Nanobody substitutions against a pyridoxamine 5'-phosphate oxidase

The target was pyridoxamine 5'-phosphate oxidase from Microlunatus endophyticus.

Target sequence: MIRGYRPLSAVLSIVGVMPLSIHEREQFLAEPIWYDYEPGGVAWVLSRPESRKAKLISEAGRFTLLVRRATPTTRYVSIEGPVIDFGPSTEDEVRRMARRYLPRDAVEPYVDFARREHRIRMRPEHWLSSDLG

Starting nanobody, numbered sequentially along the chain: QVQLQESGGGLVQPGGSLRLSCAASGSISSLNAMGWYRQTPGNQRELVATITSRGATNYADSLKGRFTISRENAENTVYLQMNSLKPEDTAIYYCKYISFDEDRGSASYWGQGTQVTVSS

A model of the two together, with the target as the first chain:
Amino acid sequence: MIRGYRPLSAVLSIVGVMPLSIHEREQFLAEPIWYDYEPGGVAWVLSRPESRKAKLISEAGRFTLLVRRATPTTRYVSIEGPVIDFGPSTEDEVRRMARRYLPRDAVEPYVDFARREHRIRMRPEHWLSSDLG
Amino acid sequence: QVQLQESGGGLVQPGGSLRLSCAASGSISSLNAMGWYRQTPGNQRELVATITSRGATNYADSLKGRFTISRENAENTVYLQMNSLKPEDTAIYYCKYISFDEDRGSASYWGQGTQVTVSS
Repeated sequence: MIRGYRPLSAVLSIVGVMPLSIHEREQFLAEPIWYDYEPGGVAWVLSRPESRKAKLISEAGRFTLLVRRATPTTRYVSIEGPVIDFGPSTEDEVRRMARRYLPRDAVEPYVDFARREHRIRMRPEHWLSSDLG
Repeated sequence: QVQLQESGGGLVQPGGSLRLSCAASGSISSLNAMGWYRQTPGNQRELVATITSRGATNYADSLKGRFTISRENAENTVYLQMNSLKPEDTAIYYCKYISFDEDRGSASYWGQGTQVTVSS
């Protein structure tokens, strides 16, 4: 058995408020996510709109991506900013993201499965970076 | 873990037909694709056709409608109907299973391959 290989994902981080009938509770989410950049430095991700991460992003209106580059040295860049667009993705957007992360022969099957993904764009306002060697 | 059982290969005359089948068993995901690839000595495996668990198909451009992929989801079995076979279709045909998980990971599983020989 061989698992499929993926390049490095970003780590999504959100702090949101979960609406409960009696109490509001601060929520923290950190999980891997595929990401890309557009011209002009806009970062974007895909998520199904019913997912927990999409609900938290919608409630907070902002999120953080921690991006790691392993070569030539390990570097981390944390980018954070407001959501500037949140809506249904096109097949071309899904295909573009899939090509970054999936083997060529898995791209079209993924596009078939990801028809309900939403594109979420964020404009970075805050950056932190470090170089660990 | 996914196990693949291929069948249907063999020797056939030019112009003939074969139907390959591949049954998947084990930990079957709801989001998966199955397909057929073929390989001649000294070359990389090339895509023949894929079909997703939702029925979406994709074919190599060069096959021009001679091959048809189909699947039976209740038994997780994929079929390749090969018609109007030509000597250049001689190859080892491999079944492939691709699963996707909710974290967007993927895993691939290959069958052992079945020989198709088209010769007079």

All structures and binding outcomes here were computational predictions, and none was checked by experiment.

The first candidate, p.Glu102Pro/p.Asp103Arg in CDR3, was predicted to bind far better than the starting design. Neither acidic residue had kept a steady contact. Pro102 now lay against the target's Pro32, Ile33 and Trp34 and made a backbone hydrogen bond to its Ser9, while Arg103 also rested on Pro32. The pose shifted: binder Arg54 gained a salt bridge to target Glu117 and binder Phe100 reached target Leu102, although some contacts with the target's Pro109 and Asp112 were lost. A rigid, nonpolar ring plausibly suited this hydrophobic patch better than a carboxylate, but the two substitutions shared the credit. This became the running best.

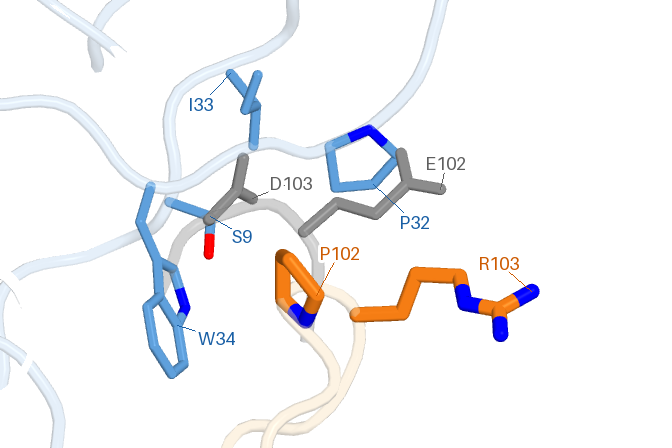
The p.Glu102Pro/p.Asp103Arg site by target Ser9, Pro32, Ile33 and Trp34, with the old binder laid onto the new pose, old side chains gray, new ones orange and target residues blue. Throughout, dashed lines are the polar contacts of just the one model drawn; only those that persist from model to model count as bonds in the text.

With p.Arg104Thr in CDR3, computed binding stayed about level. Arg104 had originally touched the target's Trp34, Leu46 and Glu117, but had no steady partner in the shifted pose, and threonine only grazed target Arg6. There was apparently little to lose, and the running best stood.

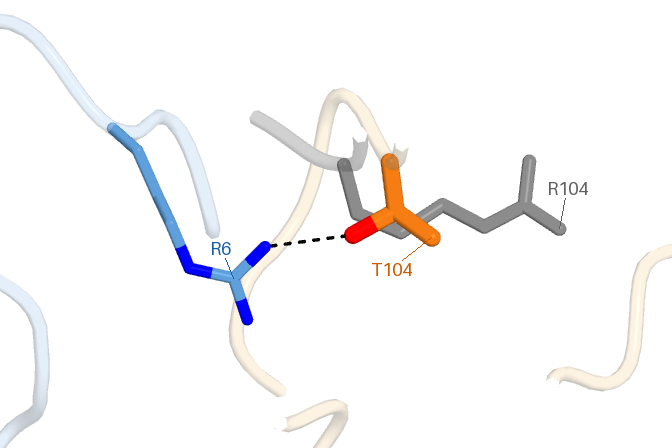
The p.Arg104Thr substitution near target Arg6.

The CDR2 pair p.Arg54Leu/p.Ala56Leu sent computed binding sharply down, and the complex could not be modelled with confidence. Despite a nearby like charge, Arg54 had packed against the target's Arg48 as well as Phe113, hydrogen-bonded to the Phe113 backbone and paired with Glu117. Ala56 had sat against target Asp112. Leucine could supply none of arginine's polar side-chain bonds and may have been too bulky at 56, but the two effects were not separable. Both were dropped.

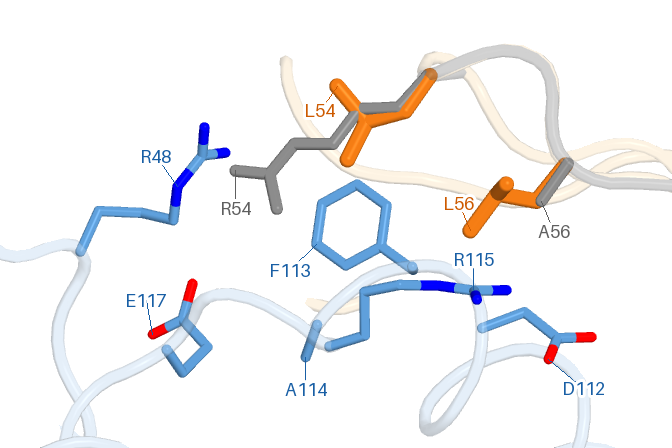
The p.Arg54Leu/p.Ala56Leu variant laid onto the earlier pose, with target Arg48, Asp112, Phe113 and Glu117 among the residues drawn.

Candidate p.Ser99Gly/p.Phe100Ile, in CDR3, was predicted to bind far worse and yielded no reliable pose. Ser99 had only brushed target Leu102, whereas Phe100 had nestled among the target's Leu102, Pro109, Tyr110 and Phe113. A shorter, branched side chain might have filled that space poorly, and glycine might have loosened the loop. The pair was set aside.

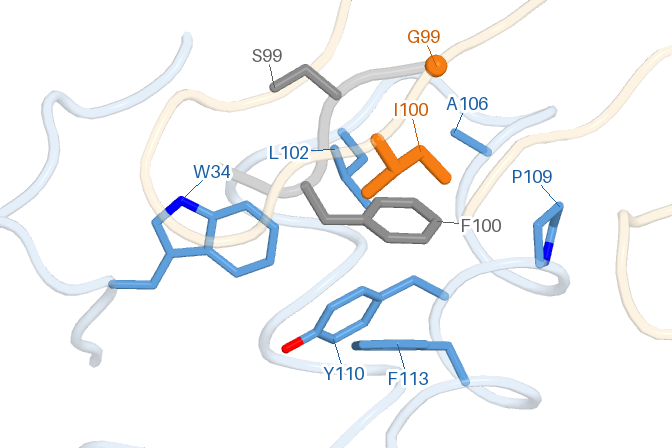
Position 100 in p.Ser99Gly/p.Phe100Ile, with target Trp34, Leu102, Ala106, Pro109, Tyr110 and Phe113.

Computed binding went up with p.Leu31Arg in CDR1. Leucine and arginine both packed on target Phe113, so the contacts in this model did not explain the gain. Arginine can lay its long side chain on a ring while offering a charge, and attraction to the target's nearby Glu117 may have helped. The substitution joined the running best.

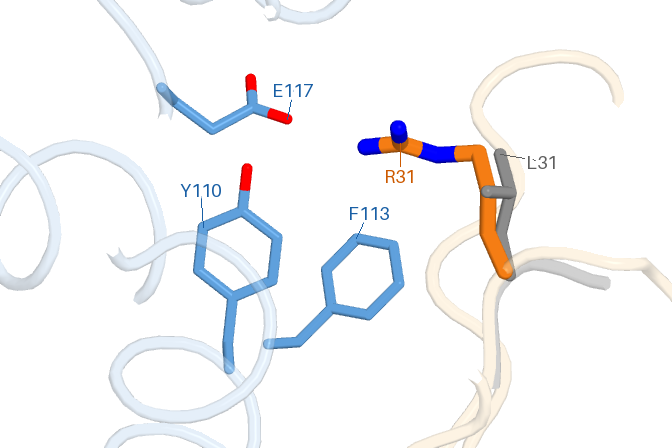
The p.Leu31Arg substitution beside target Tyr110, Phe113 and Glu117.

Next, p.Asn58Arg in CDR2 was predicted to bind better. Asparagine had scarcely reached target Asp112. Arginine packed against both Glu108 and Asp112 and formed a salt bridge with each. These acids lay one turn apart on a target helix, an arrangement that probably suited a long, positively charged side chain. Arg58 was carried forward.

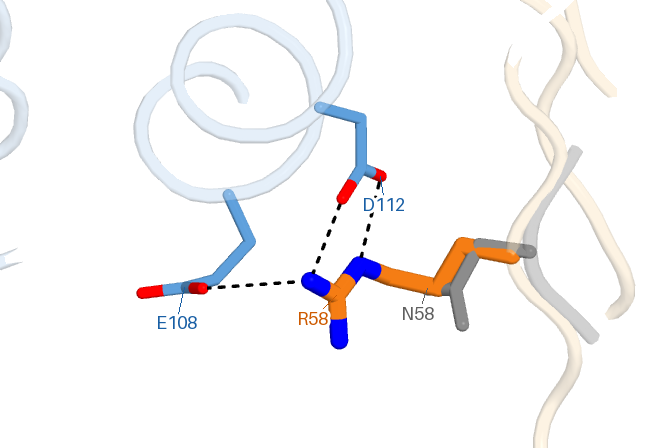
The p.Asn58Arg substitution with target Glu108 and Asp112.

The CDR3 candidate p.Lys96Arg/p.Ser99Arg left computed binding essentially unchanged. Arg96 preserved lysine's salt bridge to target Asp105 and added a hydrogen bond to its backbone. Arg99, like serine, made only glancing contact with target Leu102, and binder Arg58 lost its packing on target Asp112. Either basic residue seemed able to serve at 96, and the running best was retained.

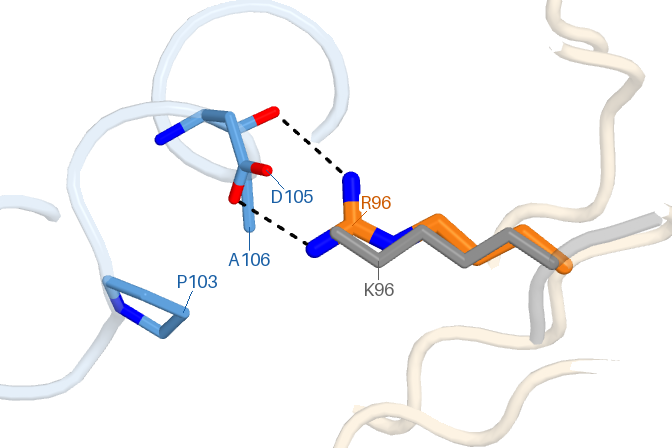
The p.Lys96Arg substitution near target Pro103, Asp105 and Ala106.

For p.Arg31Tyr in CDR1, computed binding went down. In the running best as now modelled, Arg31 both packed on target Phe113 and formed a salt bridge with Glu117. Tyrosine kept only the packing, and binder Arg58 and Ile98 lost packing on target Asp112 and Pro109, respectively. Since leucine had also fared worse than arginine, charge was the likely advantage here. Arg31 stayed.

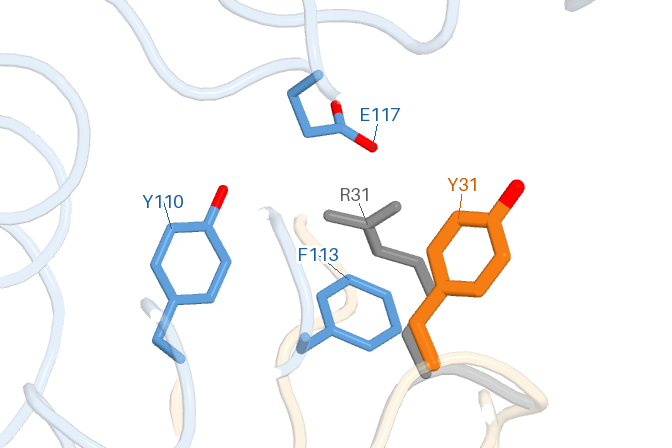
The p.Arg31Tyr substitution beside target Tyr110, Phe113 and Glu117.

Combining CDR2 and CDR3 changes, p.Arg54Phe/p.Phe100Tyr was predicted to bind much worse. Phe54 still touched target Phe113 but gave up the backbone hydrogen bond, the Glu117 salt bridge and the Arg48 packing. Tyr100 held on to the target's Pro109, Tyr110 and Phe113 and gained packing and a backbone hydrogen bond at Ala106, but lost Trp34 and Leu102, both of which Phe100 reached in the running best. Binder Arg31 also came close to the like-charged target Arg48. The missing charge, the added hydroxyl or both could have been responsible, and neither change was kept.

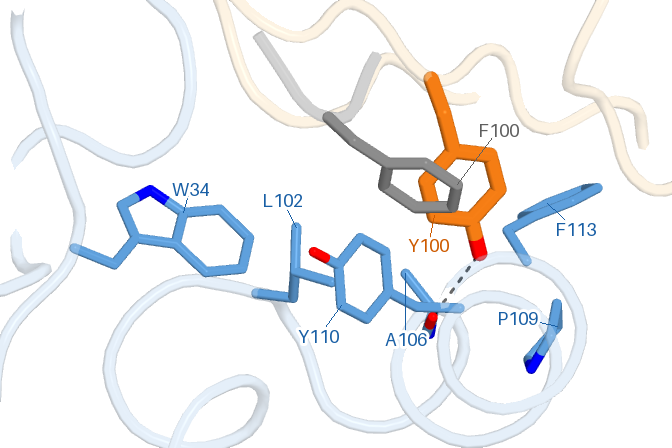
The p.Phe100Tyr substitution among target Trp34, Leu102, Ala106, Pro109, Tyr110 and Phe113.

Computed binding fell with p.Thr50Ser/p.Pro102Ser, in CDR2 and CDR3. Thr50 had only skimmed the target's Pro109 and Asp112, and serine skimmed Asp112 alone. Ser102 traded proline's packing and backbone hydrogen bond for faint contact with target Ser9 and Trp34. That larger loss made 102 the likelier cause, though it was not isolated. The running best did not change.

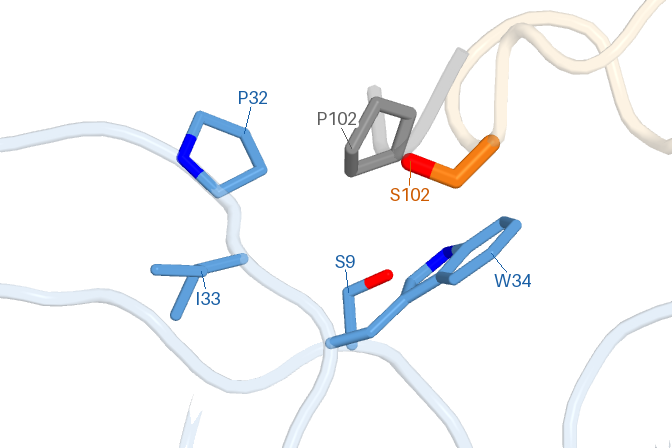
The p.Pro102Ser substitution by target Ser9, Pro32, Ile33 and Trp34.

A large drop in computed binding followed p.Thr52Leu/p.Pro102Ile, for which no dependable pose emerged. Thr52, in CDR2, had fitted against the target's Asp112 and Phe113, where leucine might have been crowded. Isoleucine at 102 was nonpolar but lacked the ring with which proline restrains a backbone. These explanations remained guesses, and the candidate was discarded.

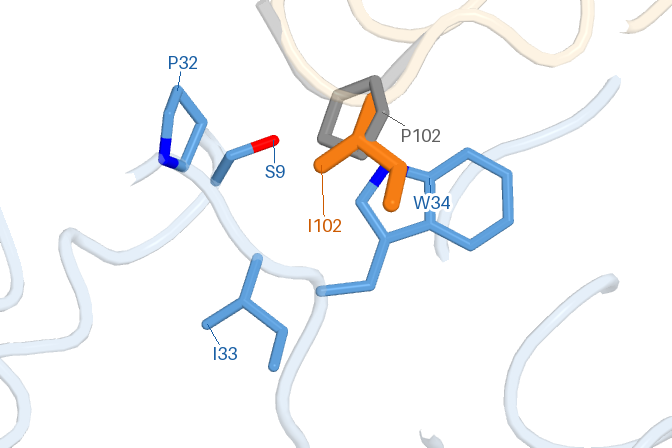
The p.Pro102Ile substitution with target Ser9, Pro32, Ile33 and Trp34.

Candidate p.Thr50Leu/p.Phe100Leu was predicted to bind far worse. Leu50 only grazed the target's Asp105 and Pro109. Leu100 retained target Leu102, Tyr110 and Phe113 but missed Trp34 and Pro109, suggesting that it could not span the patch as the aromatic ring had. Binder Arg54 also lost its salt bridge to target Glu117, and new contacts from framework Tyr37 to target Asp105 evidently did not compensate. Both substitutions were left behind.

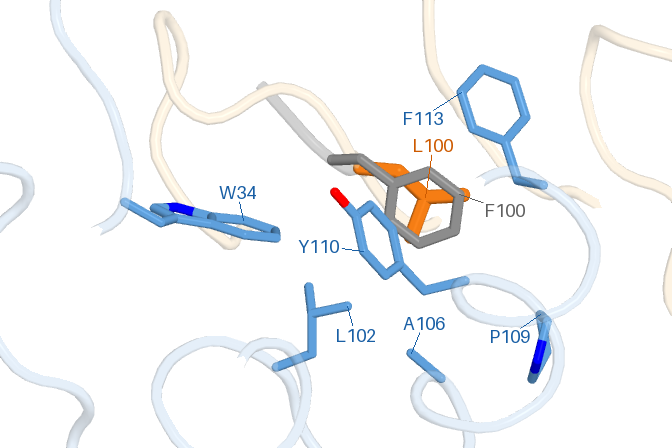
The p.Phe100Leu substitution among target Trp34, Leu102, Ala106, Pro109, Tyr110 and Phe113.

With p.Ser53Asp/p.Pro102Leu, computed binding went down steeply. In CDR2, Asp53 packed on target Phe113, which serine had hardly touched, placing a charge against a nonpolar ring. Binder Leu102 still covered the target's Pro32, Ile33 and Trp34 but lacked the backbone hydrogen bond to Ser9. Proline may therefore have contributed loop shape as well as packing, although the aspartate could also have caused the drop. The running best remained in place.

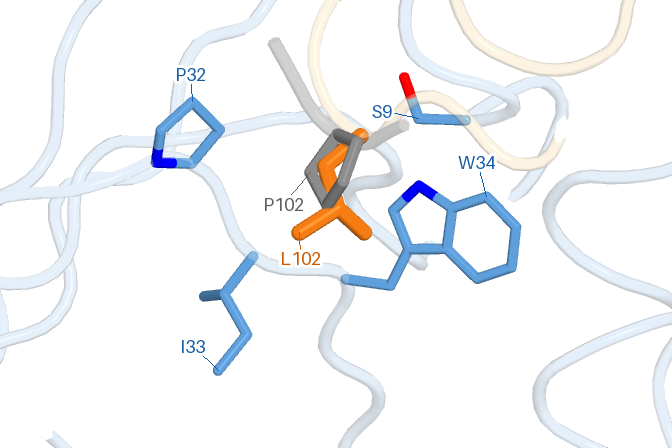
The p.Pro102Leu substitution by target Ser9, Pro32, Ile33 and Trp34.

The CDR3 substitution p.Ser106Ile made no appreciable difference to computed binding. Serine's hydrogen bond to the backbone of target Tyr101 disappeared and isoleucine found no steady partner, while binder Ala107 gained packing on target Pro103. The bond seemed either minor or offset by that packing. Ser106 was retained.

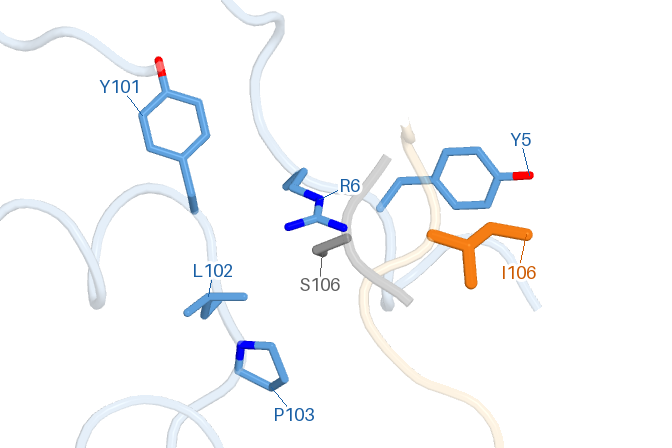
The p.Ser106Ile substitution near target Tyr5, Arg6, Tyr101, Leu102 and Pro103.

Candidate p.Arg58Ser, in CDR2, was predicted to bind far worse. Serine made no lasting contact, forfeiting the packing and salt bridges with the target's Glu108 and Asp112. As a lone substitution, it supported the inference from asparagine that this position needed reach and positive charge. Arg58 was kept.

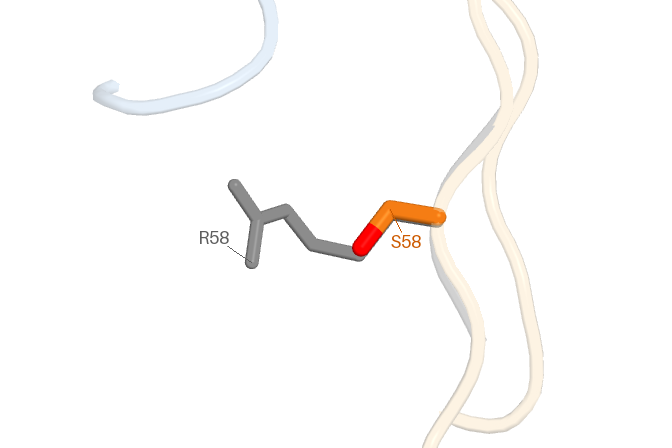
The p.Arg58Ser site, with the old binder laid onto the new pose and no target residue close enough to be drawn.

The best design overall was p.Leu31Arg/p.Asn58Arg/p.Glu102Pro/p.Asp103Arg. It had a confidently modelled interface and was predicted to bind far better than the start.

Final sequence: QVQLQESGGGLVQPGGSLRLSCAASGSISSRNAMGWYRQTPGNQRELVATITSRGATRYADSLKGRFTISRENAENTVYLQMNSLKPEDTAIYYCKYISFDPRRGSASYWGQGTQVTVSS

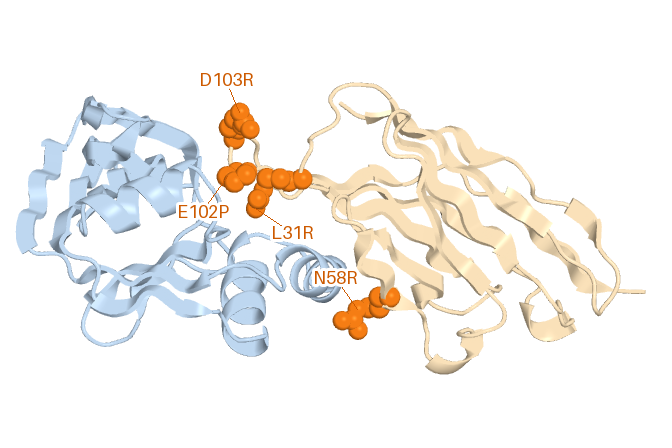
The final complex, with the target pale blue, the binder pale orange and side chains that differ from the start as orange spheres.

The predictions favored a binder with a nonpolar CDR3 core and positive charges facing the target's acids. Binder Phe100 spanned the target's Trp34, Leu102, Pro109, Tyr110 and Phe113, with Ile98 packing alongside, while Pro102 covered target Pro32 to Trp34 and bonded to Ser9. Around this core, the models preferred binder Arg58 at target Glu108 and Asp112, and Arg31 and Arg54 at target Phe113 and Glu117. Lysine or arginine at 96 paired with target Asp105.

The clearest changes to avoid were uncharged residues at binder positions 31 and 58, each tested alone. Replacing Arg54, Phe100 or Pro102, or enlarging Thr52 or Ala56, also lowered computed binding every time, but always alongside a second substitution, so that evidence was weaker. Binder positions 104 and 106 tolerated the changes tried, and extra positive charge at 99, with no acidic partner, brought no evident predicted benefit.